# Edits to a minibinder against Dothideomycetidae profilin

## The starting design

The starting design was a 77-residue minibinder that set its first and third helices against profilin, an actin-binding protein, from Dothideomycetidae fungi. All structures and outcomes described here were computed rather than measured, so they are plausible but untested predictions.

Target sequence: MSWQAYVDTSLVSTGNLDKAAIFNSEGNSVWATSAGFQVSPQEMQAIVAAYKDPGTDGVKKVQSEGLHVAGERFVVIRADDRSIYGKKGREGVVIVKTTQAILVTHYPESVQPGAATNTVETLGDYLVGVGY

Starting binder sequence: QKFDFTPKEIVEYAREDFYLLFGDDLPGDLEALRDLVRRRMTRRAARIFLRYVLEDFSPEERAKIIEAMLEFFFPDQ

A model of the two together, with the target as the first chain:
Amino acid sequence: MSWQAYVDTSLVSTGNLDKAAIFNSEGNSVWATSAGFQVSPQEMQAIVAAYKDPGTDGVKKVQSEGLHVAGERFVVIRADDRSIYGKKGREGVVIVKTTQAILVTHYPESVQPGAATNTVETLGDYLVGVGY
Amino acid sequence: QKFDFTPKEIVEYAREDFYLLFGDDLPGDLEALRDLVRRRMTRRAARIFLRYVLEDFSPEERAKIIEAMLEFFFPDQ
Repeated sequence: MSWQAYVDTSLVSTGNLDKAAIFNSEGNSVWATSAGFQVSPQEMQAIVAAYKDPGTDGVKKVQSEGLHVAGERFVVIRADDRSIYGKKGREGVVIVKTTQAILVTHYPESVQPGAATNTVETLGDYLVGVGY
Repeated sequence: QKFDFTPKEIVEYAREDFYLLFGDDLPGDLEALRDLVRRRMTRRAARIFLRYVLEDFSPEERAKIIEAMLEFFFPDQ
């Protein structure tokens, strides 16, 4: 299955995400993206830095300052070694790091956050399981 | 508006946000949740999370609820 097919079929066509992209784990190469979803190099660098950030007193920089994705700011609810979840009102972002990839996704107000996280985490589990 | 919200009432109000935080590890029991929060979060991290969760409350009421919840989660801190 191509990387674009993972974006289109396993993420966006589920109806639980309206935008998605897959980057390499260093965040400097896009493998696939949904139409019109543009995550800037600066935004990807902040995401990668968040995975490397040990935090201070249990708080990462993105948790105290927020995170920008495709030009919009999200309040970070969760940020651990694998998963970064952000919210902007009722919409949000679900970002999952696997062995070789970073899945960067967005869900609209009409979608329950748990449906979005489950969809992205399920693909993340599959990719890890096949070495990606 | 009620000033004496219990920890159980606040957790129920914020159940979706706690689910985003802990996923399938989120217990149904309040004391198990307290233990999970104490194990996985610092007082500072919990304060930041609760400020977001309670952003629709007035600043005065939010501050009171946050302190009550932090005392529940971290009574010796």

On binder helix 1, E16 lay against target P113, D17 formed a salt bridge with target K87, and L20 nestled among target Y85, K87 and P113. Binder T42, in a loop, and R44, in helix 3, hydrogen-bonded to the backbone of a target loop at D57 and T56, respectively. Further along helix 3, I48 met target V59, F49 rested on target I77, and Y52 covered the target strand residues V75, I77 and K87.

## E16T

For the E16T variant, the predicted strength of binding persisted. Threonine lay against target P113 as glutamate had, which suggested that this helix 1 contact needed neither a long side chain nor a negative charge. The starting design remained the current lead.

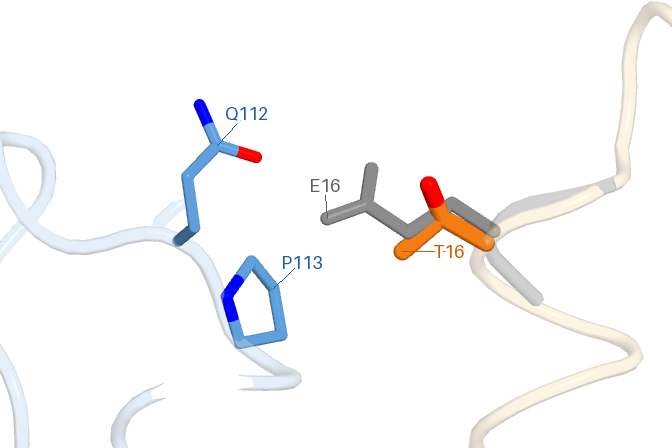
Binder edit E16T near target Q112 and P113, with the old side chain in gray, the new one in orange and target residues in blue. Only one of the repeated predictions is pictured each time, with dashes for its possible hydrogen bonds; only those that persist from model to model count as bonds in the text.

## I48F

The bottom line on I48F was that modelled binding was essentially unaffected. Phenylalanine kept isoleucine's contact with target V59 and also reached target S64. There seemed to be room for a ring here, but little to gain from placing it against a small polar residue. The edit was not kept.

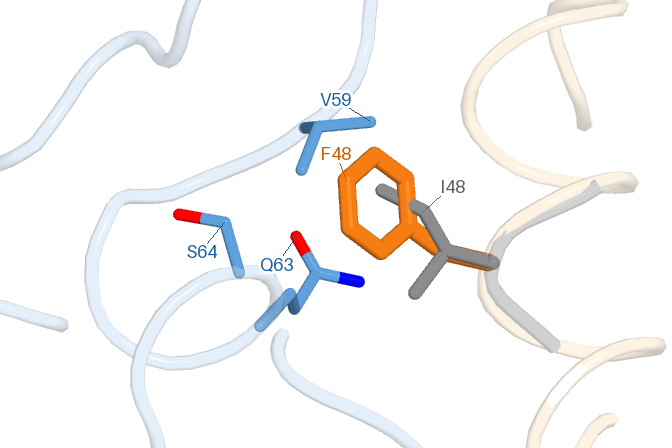
Binder edit I48F beside target V59, Q63 and S64.

## L20W

The predicted outcome of L20W was a severely destabilized complex. Leucine had fitted among target Y85, K87 and P113, whereas the tryptophan variant could not be placed reliably on the target. Both side chains are hydrophobic, so the likely problem was the size and rigid shape of the indole. L20 stayed.

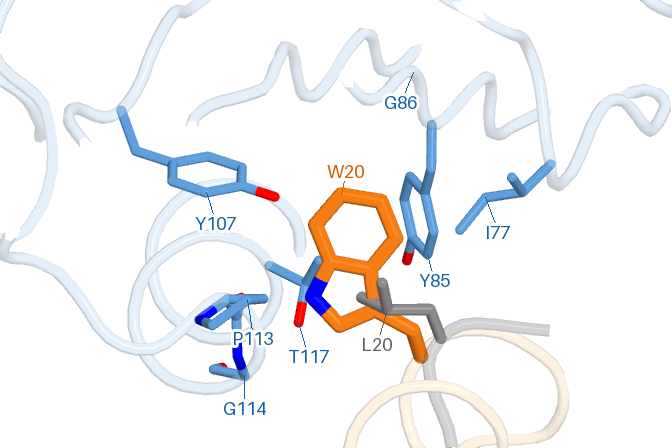
Binder edit L20W among target residues including I77, Y85 and P113.

## E16D

With E16D included, the binder was expected to track the current lead closely. The shorter aspartate kept the charge but left target P113 and only grazed target Q112. Elsewhere, binder Y19 gained a contact with target G114, which may have offset the loss. The edit was not carried forward.

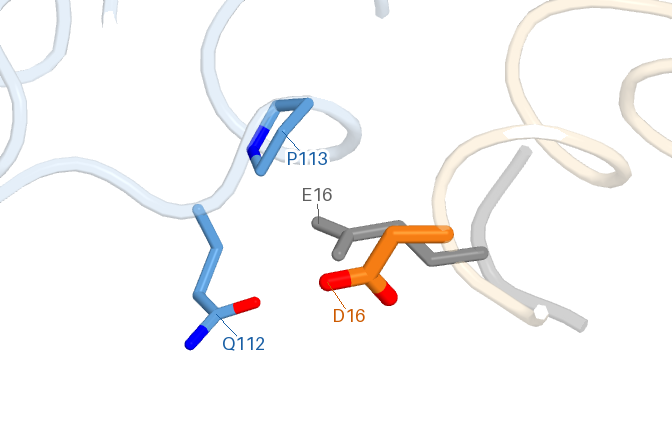
Binder edit E16D next to target Q112 and P113.

## A14R

Evaluating A14R suggested better predicted binding to the target. Alanine at this helix 1 position had made no consistent target contact, and the arginine ended up near target K87. Neighbouring positive charges would normally repel, so the contacts did not explain the gain. The A14R variant became the current lead.

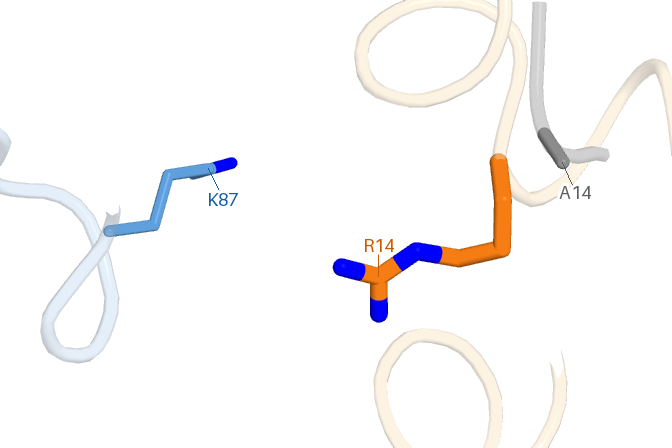
Binder edit A14R with target K87.

## F49Y

The verdict on F49Y was sharply reduced binding in the prediction. Phenylalanine had rested on target I77, and with tyrosine no dependable bound arrangement emerged. Tyrosine adds only a hydroxyl, which may have been crowded or buried against a nonpolar surface without a hydrogen-bond partner. The current lead kept F49.

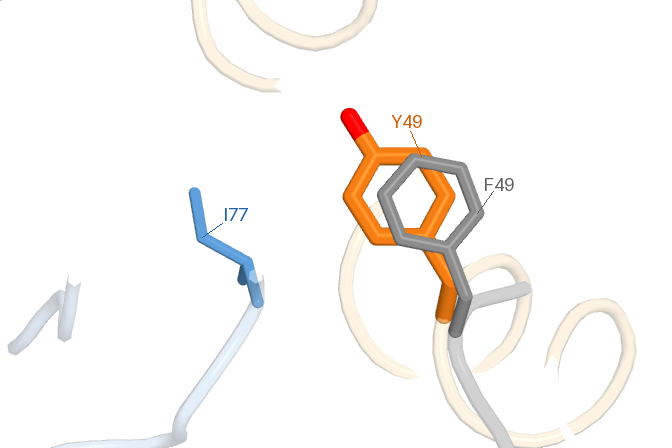
Binder edit F49Y beside target I77.

## L20E

For the L20E variant, the computed strength of binding shrank drastically. Leucine's contacts with target Y85, K87 and P113 gave way to an uncertain placement of the whole binder. Although glutamate could in principle pair with the lysine, burying a charge here probably cost more than such a pair could return. Together with L20W, this suggested a site selective for both size and nonpolar character. The edit was dropped.

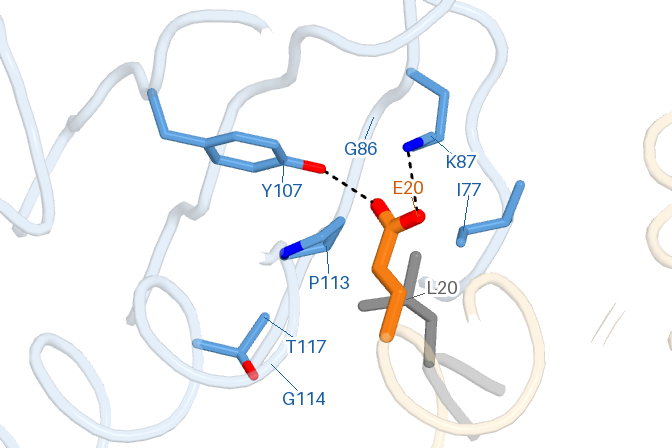
Binder edit L20E among target residues including I77, K87 and P113.

## R44Y

The bottom line on R44Y was much poorer predicted binding. Arginine had hydrogen-bonded to the backbone of target T56 while lying along target D57 and V59, and the tyrosine variant had no well-defined docking position. A stiff, neutral ring presumably could not replace a flexible hydrogen-bond donor whose positive charge also suited the nearby aspartate. R44 was retained.

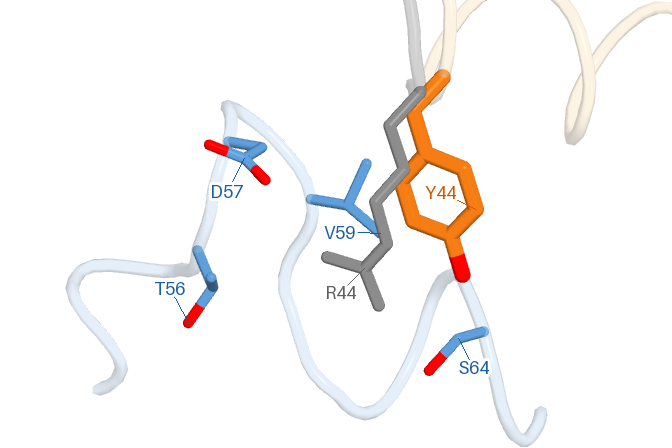
Binder edit R44Y with target T56, D57, V59 and S64.

## E16S

The modelled outcome of E16S was a less stable complex. Glutamate had lain against target P113, while serine made no lasting contact. Serine may have offered too little, lacking both threonine's methyl group and aspartate's charge. Those variants had been made before A14R was adopted, however, so the comparison was imperfect. E16 stayed.

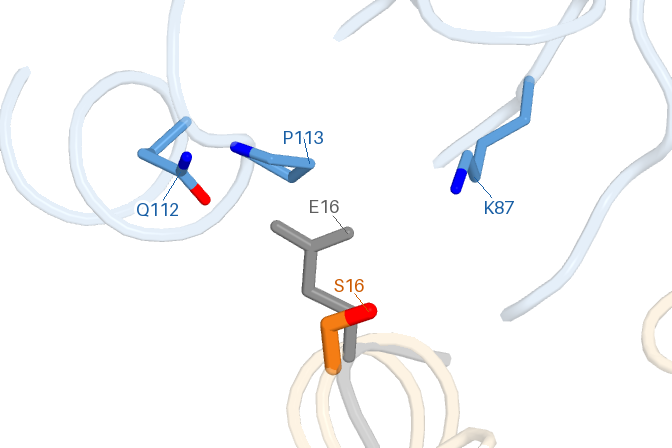
Binder edit E16S near target K87, Q112 and P113.

## A45Y

With A45Y included, the binder was predicted to fall far behind the current lead. This helix 3 alanine had only brushed target G58 and V59, and the tyrosine variant yielded no trustworthy complex. The light contact may have marked a narrow gap against the target loop, with no space for a ring. The edit was discarded.

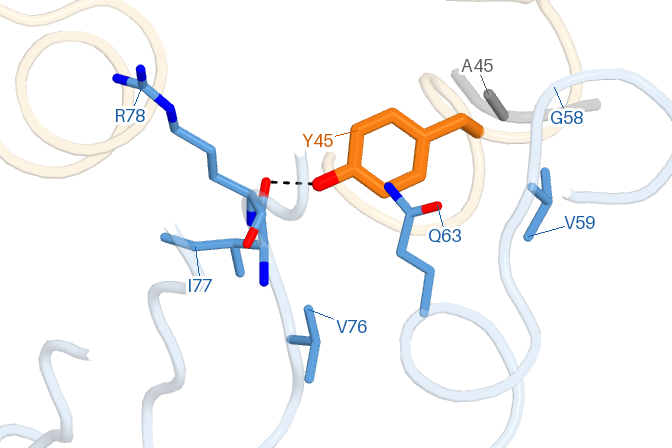
Binder edit A45Y among target residues including G58, V59 and Q63.

## Y52V

Evaluating Y52V suggested that computed binding was about unchanged. Valine preserved tyrosine's contacts with target V75 and I77 but no longer reached target K87. A small branched side chain apparently served these nonpolar strand residues about as well as the ring. The current lead stayed as it was.

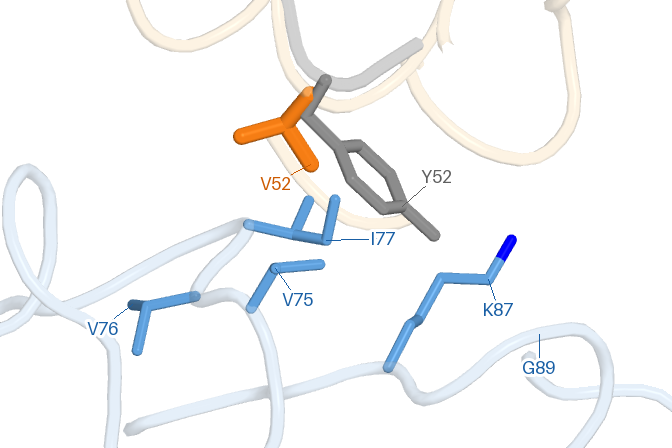
Binder edit Y52V with target residues including V75, I77 and K87.

## A45I

The verdict on A45I was greatly reduced predicted binding. Where alanine had lightly touched target G58 and V59, isoleucine left the binder without a clear seat on the target. An aromatic and a branched aliphatic replacement had now fared alike, pointing to bulk as the likely cause. A45 was kept.

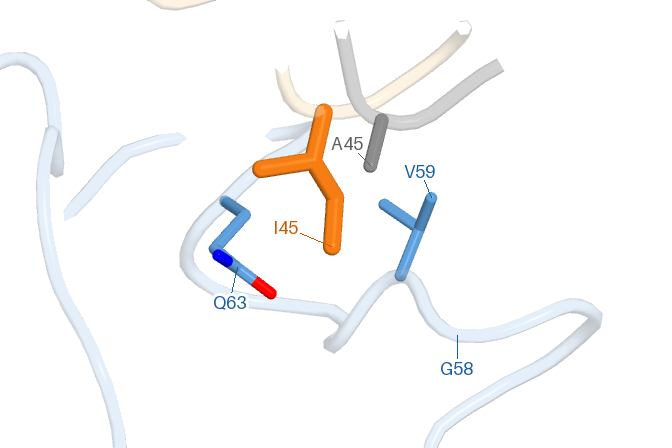
Binder edit A45I beside target G58, V59 and Q63.

## Y52F

For the Y52F variant, the modelled strength of binding held roughly steady. Phenylalanine covered target V75, I77 and K87 just as tyrosine had, so the hydroxyl seemed to contribute little in this arrangement. The edit was not adopted.

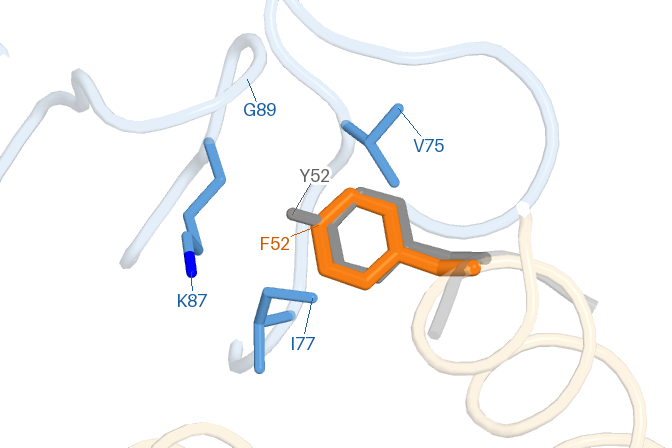
Binder edit Y52F near target V75, I77, K87 and G89.

## V53I

The bottom line on V53I was improved predicted binding. Valine at this helix 3 position had no regular target contact, whereas isoleucine, one carbon larger, just reached target I77. Binder Y19, on helix 1, also came to rest on target G114. With so faint a direct contact, some of the benefit may have come from a small shift in how the binder sat. V53I joined A14R in the current lead.

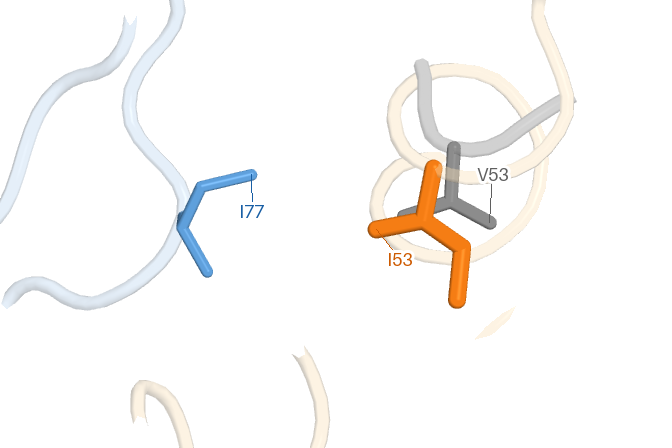
Binder edit V53I with target I77.

## F22S

The computed outcome of F22S was a strongly destabilized complex. This helix 1 phenylalanine had only skimmed target R78, yet with serine the binder's position became unreliable. That marginal contact did not account for so large a loss. The ring may instead have supported the binder's own fold, as a small polar residue could not. F22 stayed.

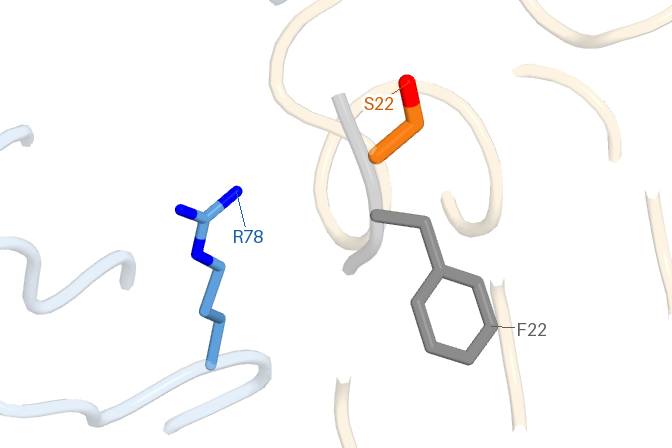
Binder edit F22S next to target R78.

## Y52N

With Y52N included, the binder was predicted to outbind the current lead. In that lead, which now carried V53I, Y52 touched target V75 and hydrogen-bonded to the backbone of target Q63. Asparagine kept these interactions and added a hydrogen bond to the backbone of target V76. Its short amide can both donate and accept hydrogen bonds, which probably suited the exposed backbone in a way valine and phenylalanine could not.

Elsewhere, binder E16 gained a salt bridge with target K87, binder L20 reached target I77, and binder I48 met target Q63. Binder R14 also no longer sat close to the like charge of target K87. The gain may therefore have reflected a better fit across both helices. The edit was carried forward.

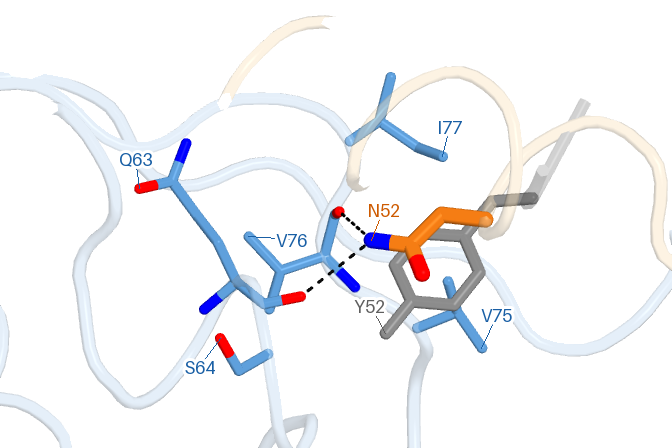
Binder edit Y52N among target Q63, S64, V75, V76 and I77.

## The final design: A14R+V53I+Y52N

The best design overall was A14R+V53I+Y52N. It was predicted to bind far better than the starting design, and its interface was modelled with confidence.

Final binder sequence: QKFDFTPKEIVEYRREDFYLLFGDDLPGDLEALRDLVRRRMTRRAARIFLRNILEDFSPEERAKIIEAMLEFFFPDQ

Binder D17, T42, R44 and F49 retained their original contacts. The final interface also included binder L21 against target R78 and a hydrogen bond from binder R51 to the backbone of target S64.

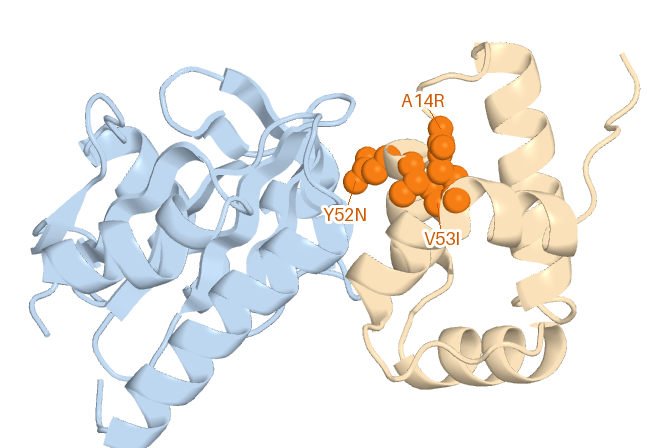
The whole final complex, with the target in pale blue, the binder in pale orange and the A14R+V53I+Y52N side chains as orange spheres.

## What this profilin wants from a binder

The predictions favored a closely fitted nonpolar centre, with binder L20 among target I77, Y85, K87 and P113, binder F49 on target I77, and binder I53 at the edge of that patch. Around it, they favored polar partners: acidic binder residues 16 and 17 for target K87, binder T42 and R44 for the backbone of the target's T56–D57 loop, and binder R51 and N52 for the target backbone at Q63, S64 and V76. The case for binder D17, T42 and R51 rested on contacts alone, since they were never edited. Arginine was preferred to alanine at binder position 14, for reasons that remained unclear.

The predictions weighed heavily against tryptophan or glutamate at binder position 20, tyrosine at 44 or 49, bulk in place of A45, and serine in place of F22. Serine at 16 carried a smaller penalty. Binder positions 16, 48 and 52 each tolerated some substitution, but light contact with the target was no guarantee of freedom, as A45 and F22 showed.